Interviewer: The target is YqgF, a pre-16S rRNA-processing nuclease from Cyanophyceae, with this sequence: MLVGFDPGRDKCGIAVVTEDGTVQYRAVVVAEEAIATLEHLCQQFAPTLVVMGDQTTARQWQQTLENHLPIPVVLVDERYSSLEARERYWQLHPPRGLIQLIPQSLRRIPGPIDDIVALILLERWRSQP

The starting binder is an antibody Fv: VH: QVQLVQSGGGVVQPGRSLKLSCLASGYTSNNYFMNWVKQRPGRGLEWIGRISLNTDKLHYNQDFKDRFTISRDKSKNTLYLQMNSLRPEDTAVYYCARGFSSYLEDWGQGTLVTVSS VL: DIQMTQSPSTLSASVGDRVTITCKASENVLSYVSWYQQKPGKAPKLLIYGASKLQTGVPSRFSGSGSGTDFTLTISSLQPDDFATYYCGQGYNSQYTFGQGTKVEVK

Where does it sit on the target?

Designer: In the model it covers a site with a helical part and a loop part. The helices present mostly polar residues, including Glu39, Gln43, Asn67 and His68, along with Cys42. The loops offer a more hydrophobic surface, including Pro47, Leu69, Pro70, Ile71 and Pro72. Every structure and binding effect discussed here is a computed prediction, not a measurement.

Binder residues carry H: for the heavy chain or L: for the light chain, and target residues have no prefix. Numbering is sequential along each chain and follows no antibody scheme.

Interviewer: The first candidate is H:Tyr32Asp, in CDR-H1. Which way does it shift affinity?

Designer: Downward, with a large predicted drop. H:Tyr32 only grazes the target's Pro70, yet with aspartate the binder cannot be placed reliably. That slight contact does not explain so large a loss. The ring may support its own loop, or a negative charge may be unwelcome here. The starting design remains the running best.

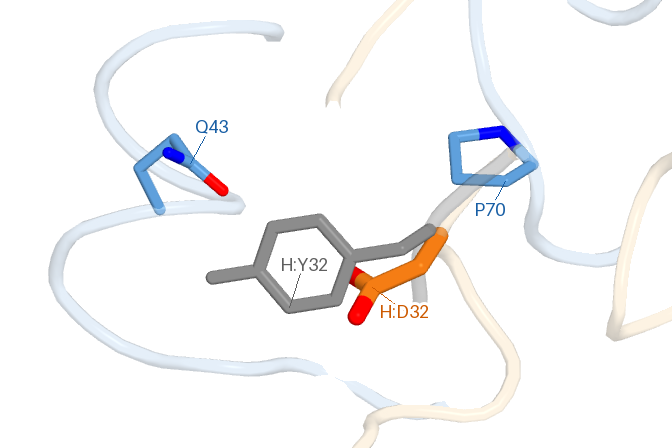
H:Tyr32Asp is overlaid on the earlier pose near the target's Gln43 and Pro70, with the old side chain gray, the new one orange and target residues blue. These views use one predicted model apiece and draw its polar contacts as dashes; the description keeps to bonds found in a majority of the models.

Interviewer: Can I make H:Leu53Pro, in CDR-H2, without losing binding?

Designer: No, binding is predicted to drop. H:Leu53 has no consistent contact with the target, and the proline variant has no dependable pose. I infer a backbone effect: proline could distort the loop that holds H:Ser52 against the target's Pro70. Leucine stays.

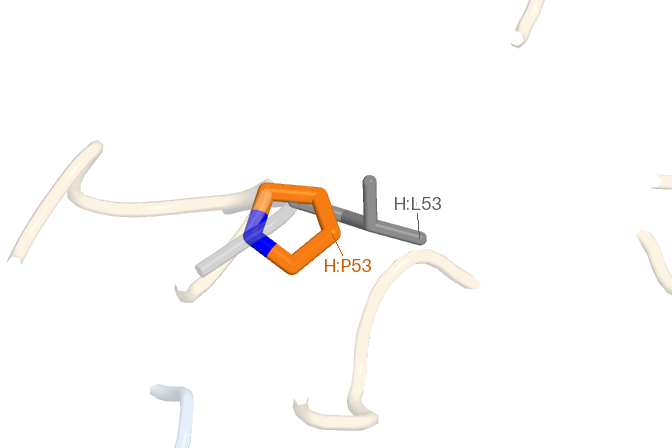
H:Leu53Pro is shown with no target residue near enough to draw.

Interviewer: Does H:Thr55Leu together with H:Phe100Asn make this a weaker binder?

Designer: Yes, a far weaker one by prediction. H:Thr55 in CDR-H2 rests on the target's Pro72, while H:Phe100 in CDR-H3 lies across Glu39, Cys42, Gln43, Leu69 and Pro70. The double variant has no convincing placement. Exchanging that broad ring for a small polar amide is a plausible cause, but the effects of the two substitutions cannot be separated. Neither is kept.

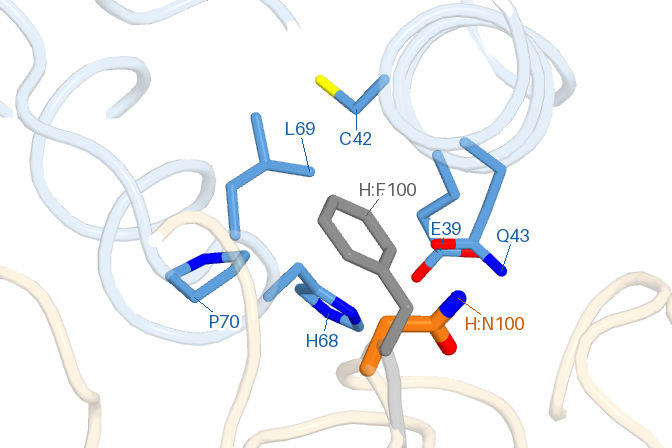
H:Phe100Asn is overlaid on the earlier pose among the target's Glu39, Cys42, Gln43, His68, Leu69 and Pro70.

Interviewer: Does H:Ser101Thr, in CDR-H3, leave binding unchanged?

Designer: No, predicted binding falls sharply. H:Ser101 sits against the target's Glu39 and hydrogen-bonds to it and to the backbone of His68. Threonine retains a hydroxyl, but gives no trustworthy pose. Its extra methyl may crowd a tight space or turn the hydroxyl away from its partners. Serine stays.

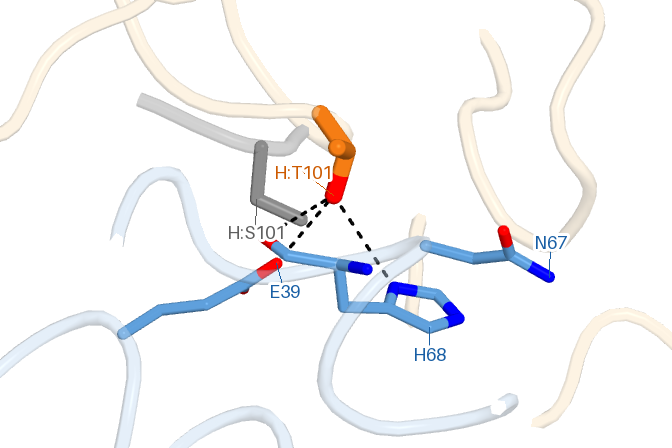
H:Ser101Thr is shown beside the target's Glu39, Asn67 and His68.

Interviewer: If we introduce H:Asn54Phe in CDR-H2, should we expect the binder to improve?

Designer: Yes, improvement is expected. Asparagine touches only the target's Pro72, whereas phenylalanine also reaches Thr48 and Ile71. The larger nonpolar ring probably covers this loop surface better. Elsewhere, H:Asn31 trades its contact with Ile71 for Ala46, and H:Ser101 and L:Tyr32 stop packing against Glu39. This candidate becomes the running best.

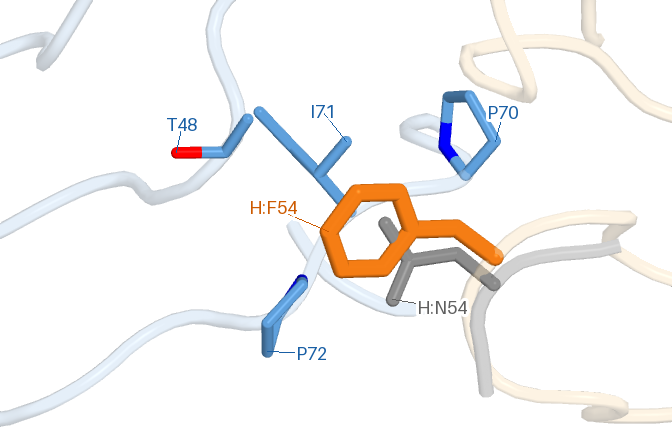
H:Asn54Phe is shown with the target's Thr48, Pro70, Ile71 and Pro72.

Interviewer: In which direction does H:Asn31Val, in CDR-H1, move affinity from there?

Designer: Upward; affinity is predicted to rise. Asparagine touches the target's Ala46 and hydrogen-bonds to the backbone of Pro47. Valine gives up that bond and nestles among Cys42, Ala46, Pro47 and Ile71. H:Tyr103 also loses its hydrogen bond to Gln43. Filling a hydrophobic patch seems to outweigh those losses, and H:Val31 joins H:Phe54 in the running best.

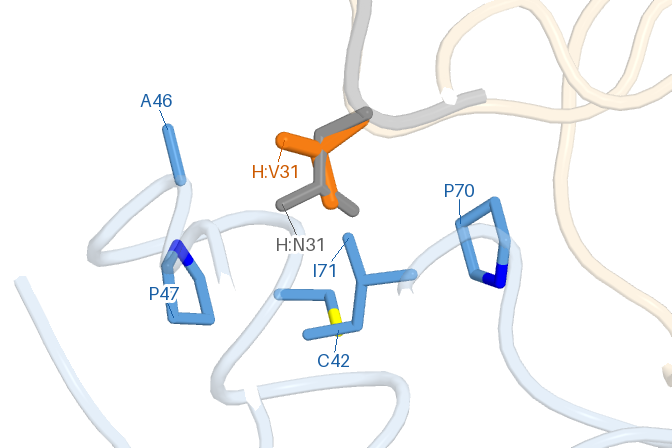
H:Asn31Val is shown among the target's Cys42, Ala46, Pro47, Pro70 and Ile71.

Interviewer: Can I add H:Phe33Asp, in the same loop, without worrying about binding?

Designer: No, expect a large loss. H:Phe33 lies against the target's His68, Leu69 and Pro70, and with aspartate the complex cannot be modelled with confidence. A short charged group probably cannot replace that packing, and it is costly to strip of water beside leucine and proline. Phenylalanine stays.

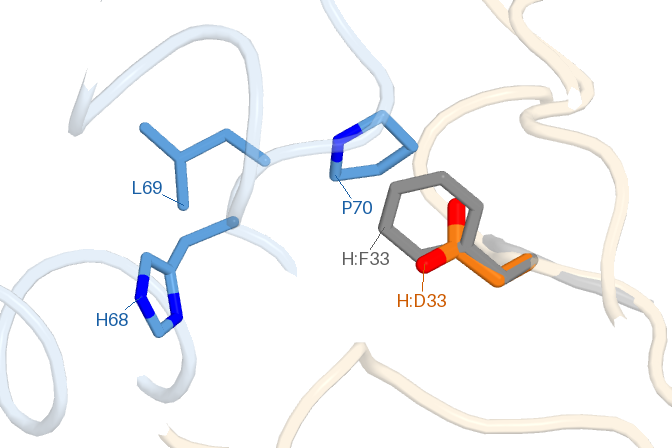
H:Phe33Asp is overlaid on the earlier pose beside the target's His68, Leu69 and Pro70.

Interviewer: Does L:Ser94Pro, in CDR-L3, weaken the binder?

Designer: No, predicted binding is about the same. Serine rests against the target's Asn67, while proline makes no lasting contact, which suggests that this touch contributes little. The running best keeps serine.

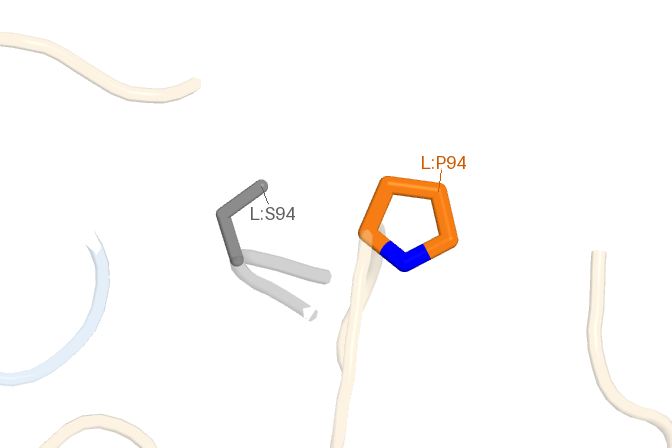
L:Ser94Pro is shown with the old binder overlaid on the new pose and no target residue close enough to draw.

Interviewer: Does pairing H:Val31Ile with H:Tyr103Arg leave binding unchanged?

Designer: Yes, it is essentially unchanged in the prediction. Isoleucine meets the same target residues as valine: Cys42, Ala46, Pro47 and Ile71. In CDR-H3, tyrosine only brushes Glu39 and Gln43, whereas arginine hydrogen-bonds to Gln43. L:Tyr92 gains contact with His68, but H:Lys57 loses its hydrogen bond to Asn67. The substitutions may each be neutral or may cancel, and neither is carried forward.

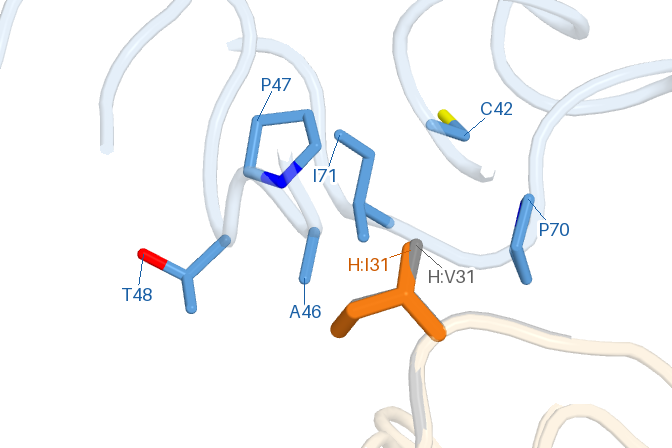
H:Val31Ile is shown among the target's Cys42, Ala46, Pro47, Thr48, Pro70 and Ile71.

Interviewer: Should we expect an improvement from H:Ser29Thr, in CDR-H1?

Designer: No, expect no meaningful change. Serine just reaches the target's Ala46, and threonine settles more fully against it. The added contact is apparently too small to matter, so the running best stands.

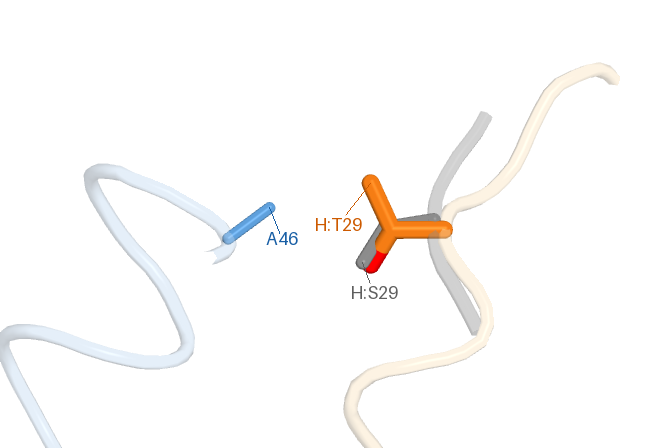
H:Ser29Thr is shown next to the target's Ala46.

Interviewer: Which way does L:Tyr32Phe, in CDR-L1, shift affinity?

Designer: Neither way; predicted affinity holds about level. In the running best, tyrosine hydrogen-bonds to the backbone of the target's Glu32 and Ile35 and leans on Ile35 and Ala36. Phenylalanine lacks the hydroxyl and contacts Ile35 and His68. H:Lys57 and H:His59 also lose their interactions with Asn67, and H:Ser101 loses a hydrogen bond to Glu39. The contacts do not explain why these losses cost so little. The substitution is not kept.

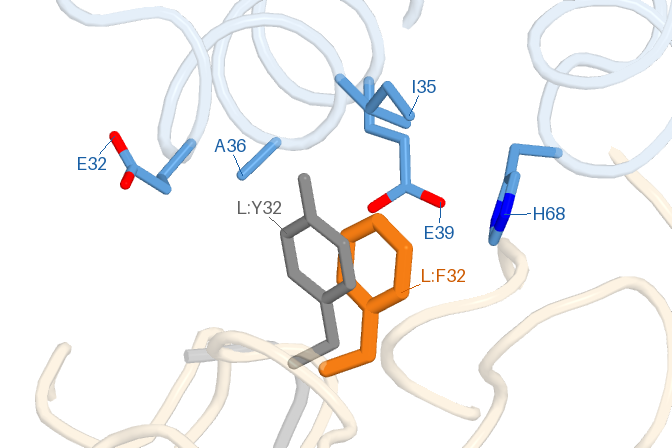
L:Tyr32Phe is shown with the target's Glu32, Ile35, Ala36, Glu39 and His68.

Interviewer: Does H:Phe54Gln reduce how well the binder holds the target?

Designer: Yes, the modelled hold is reduced. Phenylalanine spans the target's Thr48, Ile71 and Pro72, while glutamine reaches only Ile71. Both amides, asparagine and glutamine, fare worse than the ring here, which supports a preference for broad nonpolar contact. Phenylalanine stays.

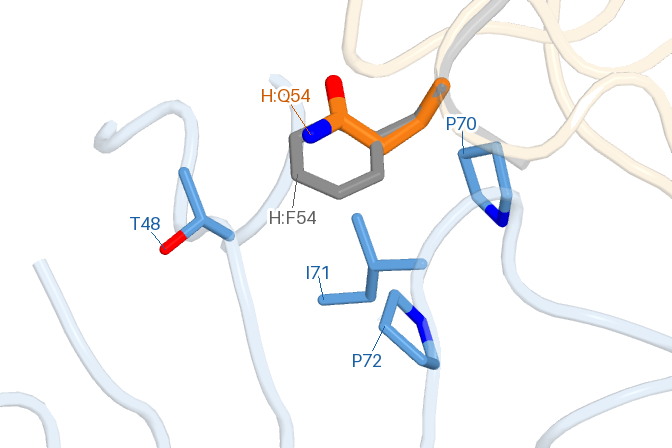
H:Phe54Gln is shown with the target's Thr48, Pro70, Ile71 and Pro72.

Interviewer: In which direction do H:Glu105Gly and L:Tyr32Arg together move affinity?

Designer: Upward, according to the prediction. H:Glu105 in CDR-H3 hydrogen-bonds to the target's Gln43, and glycine keeps no stable contact. L:Arg32 exchanges tyrosine's contacts with Glu32, Ile35 and Ala36 for a salt bridge to Glu39. A hydrogen bond from H:Lys57 to Asn67 is lost, as is one from H:Ser101 to His68.

Removing a negative charge and adding a positive one may both suit a site that contains Glu39. The salt bridge is an appealing explanation, but neither substitution can be credited alone. Both enter the running best.

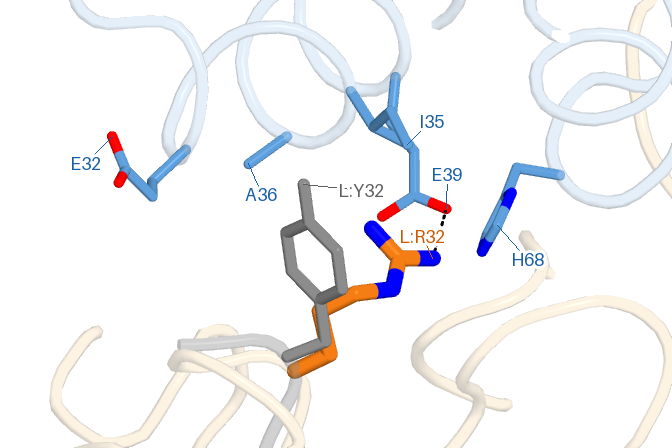
L:Tyr32Arg is shown with the target's Glu32, Ile35, Ala36, Glu39 and His68.

Interviewer: On this background, can I make the heavy-chain substitution H:Tyr32Asp without losing binding?

Designer: No, predicted binding again drops steeply. Tyrosine still only skims the target's Pro70, and aspartate again leaves the pose uncertain. The same result on a different background suggests a role beyond direct contact, perhaps positioning the neighbouring H:Val31 and H:Phe33. Tyrosine stays.

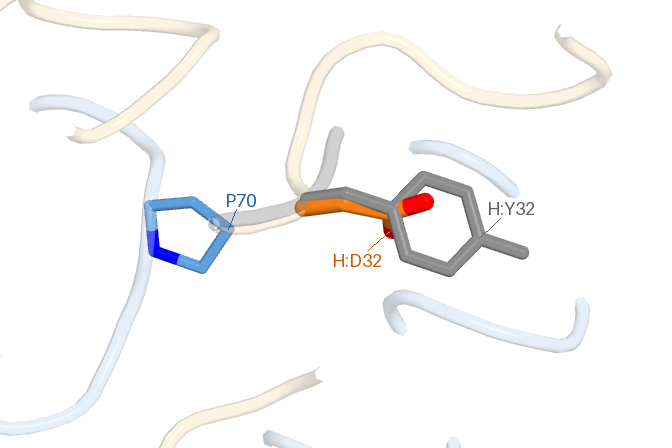
H:Tyr32Asp is overlaid on the earlier pose beside the target's Pro70.

Interviewer: Does H:Ser101Tyr make this a weaker binder?

Designer: Yes, it is predicted to be far weaker. Serine hydrogen-bonds to the target's Glu39 through both its backbone and its side chain, and it touches His68 and bonds to that residue's backbone. Tyrosine still contacts Glu39 and His68 but makes none of those bonds. Like threonine, it has a hydroxyl on a bulkier frame, so size and geometry seem decisive. Serine stays.

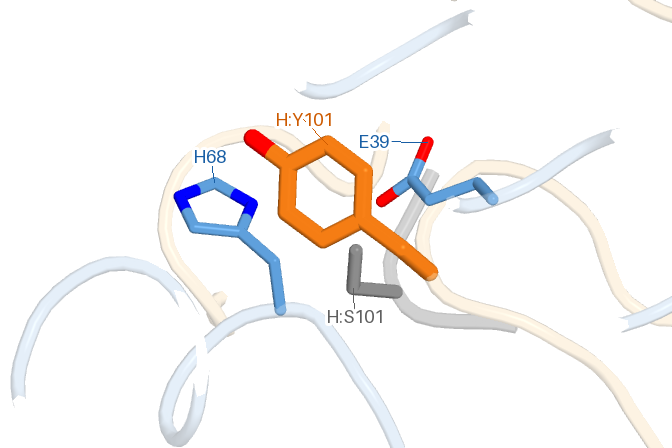
H:Ser101Tyr is shown beside the target's Glu39 and His68.

Interviewer: Which design is best overall?

Designer: The one carrying H:Asn31Val, H:Asn54Phe, H:Glu105Gly and L:Tyr32Arg. It is predicted to bind far better than the start, and its interface is modelled with confidence. Its sequence is: VH: QVQLVQSGGGVVQPGRSLKLSCLASGYTSNVYFMNWVKQRPGRGLEWIGRISLFTDKLHYNQDFKDRFTISRDKSKNTLYLQMNSLRPEDTAVYYCARGFSSYLGDWGQGTLVTVSS VL: DIQMTQSPSTLSASVGDRVTITCKASENVLSRVSWYQQKPGKAPKLLIYGASKLQTGVPSRFSGSGSGTDFTLTISSLQPDDFATYYCGQGYNSQYTFGQGTKVEVK

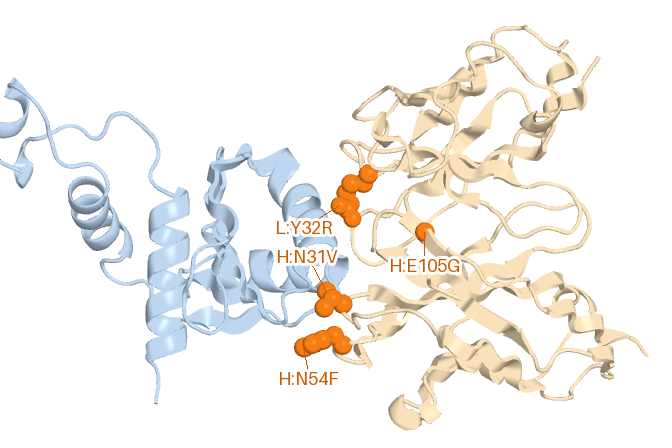
The whole final complex shows the target in pale blue and the binder in pale orange, with side chains that differ from the start as orange spheres.

Interviewer: What does this target want from a binder?

Designer: Over the target's loops, the predictions favor nonpolar side chains. These are a branched aliphatic residue such as H:Val31 against Cys42, Ala46 and Ile71, the ring of H:Phe54 over Thr48, Ile71 and Pro72, and the ring of H:Phe33 along His68, Leu69 and Pro70.

At the helices, they favor closely fitted polar partners. H:Ser101 and H:Ser102 hydrogen-bond to Glu39, and L:Arg32 offers it a positive charge, favored in combination with H:Gly105. H:Phe100 covers Glu39, Cys42 and Gln43 and looks worth keeping, although that evidence also comes from a paired change. H:Arg50 and L:Asn93 hydrogen-bond to Asn67, but no candidate probes their importance.

The predictions argue against aspartate in place of H:Tyr32 or H:Phe33, proline at H:Leu53, an amide at H:Phe54 and added bulk at H:Ser101. They favor covering the hydrophobic loops while keeping a small serine beside the target's Glu39.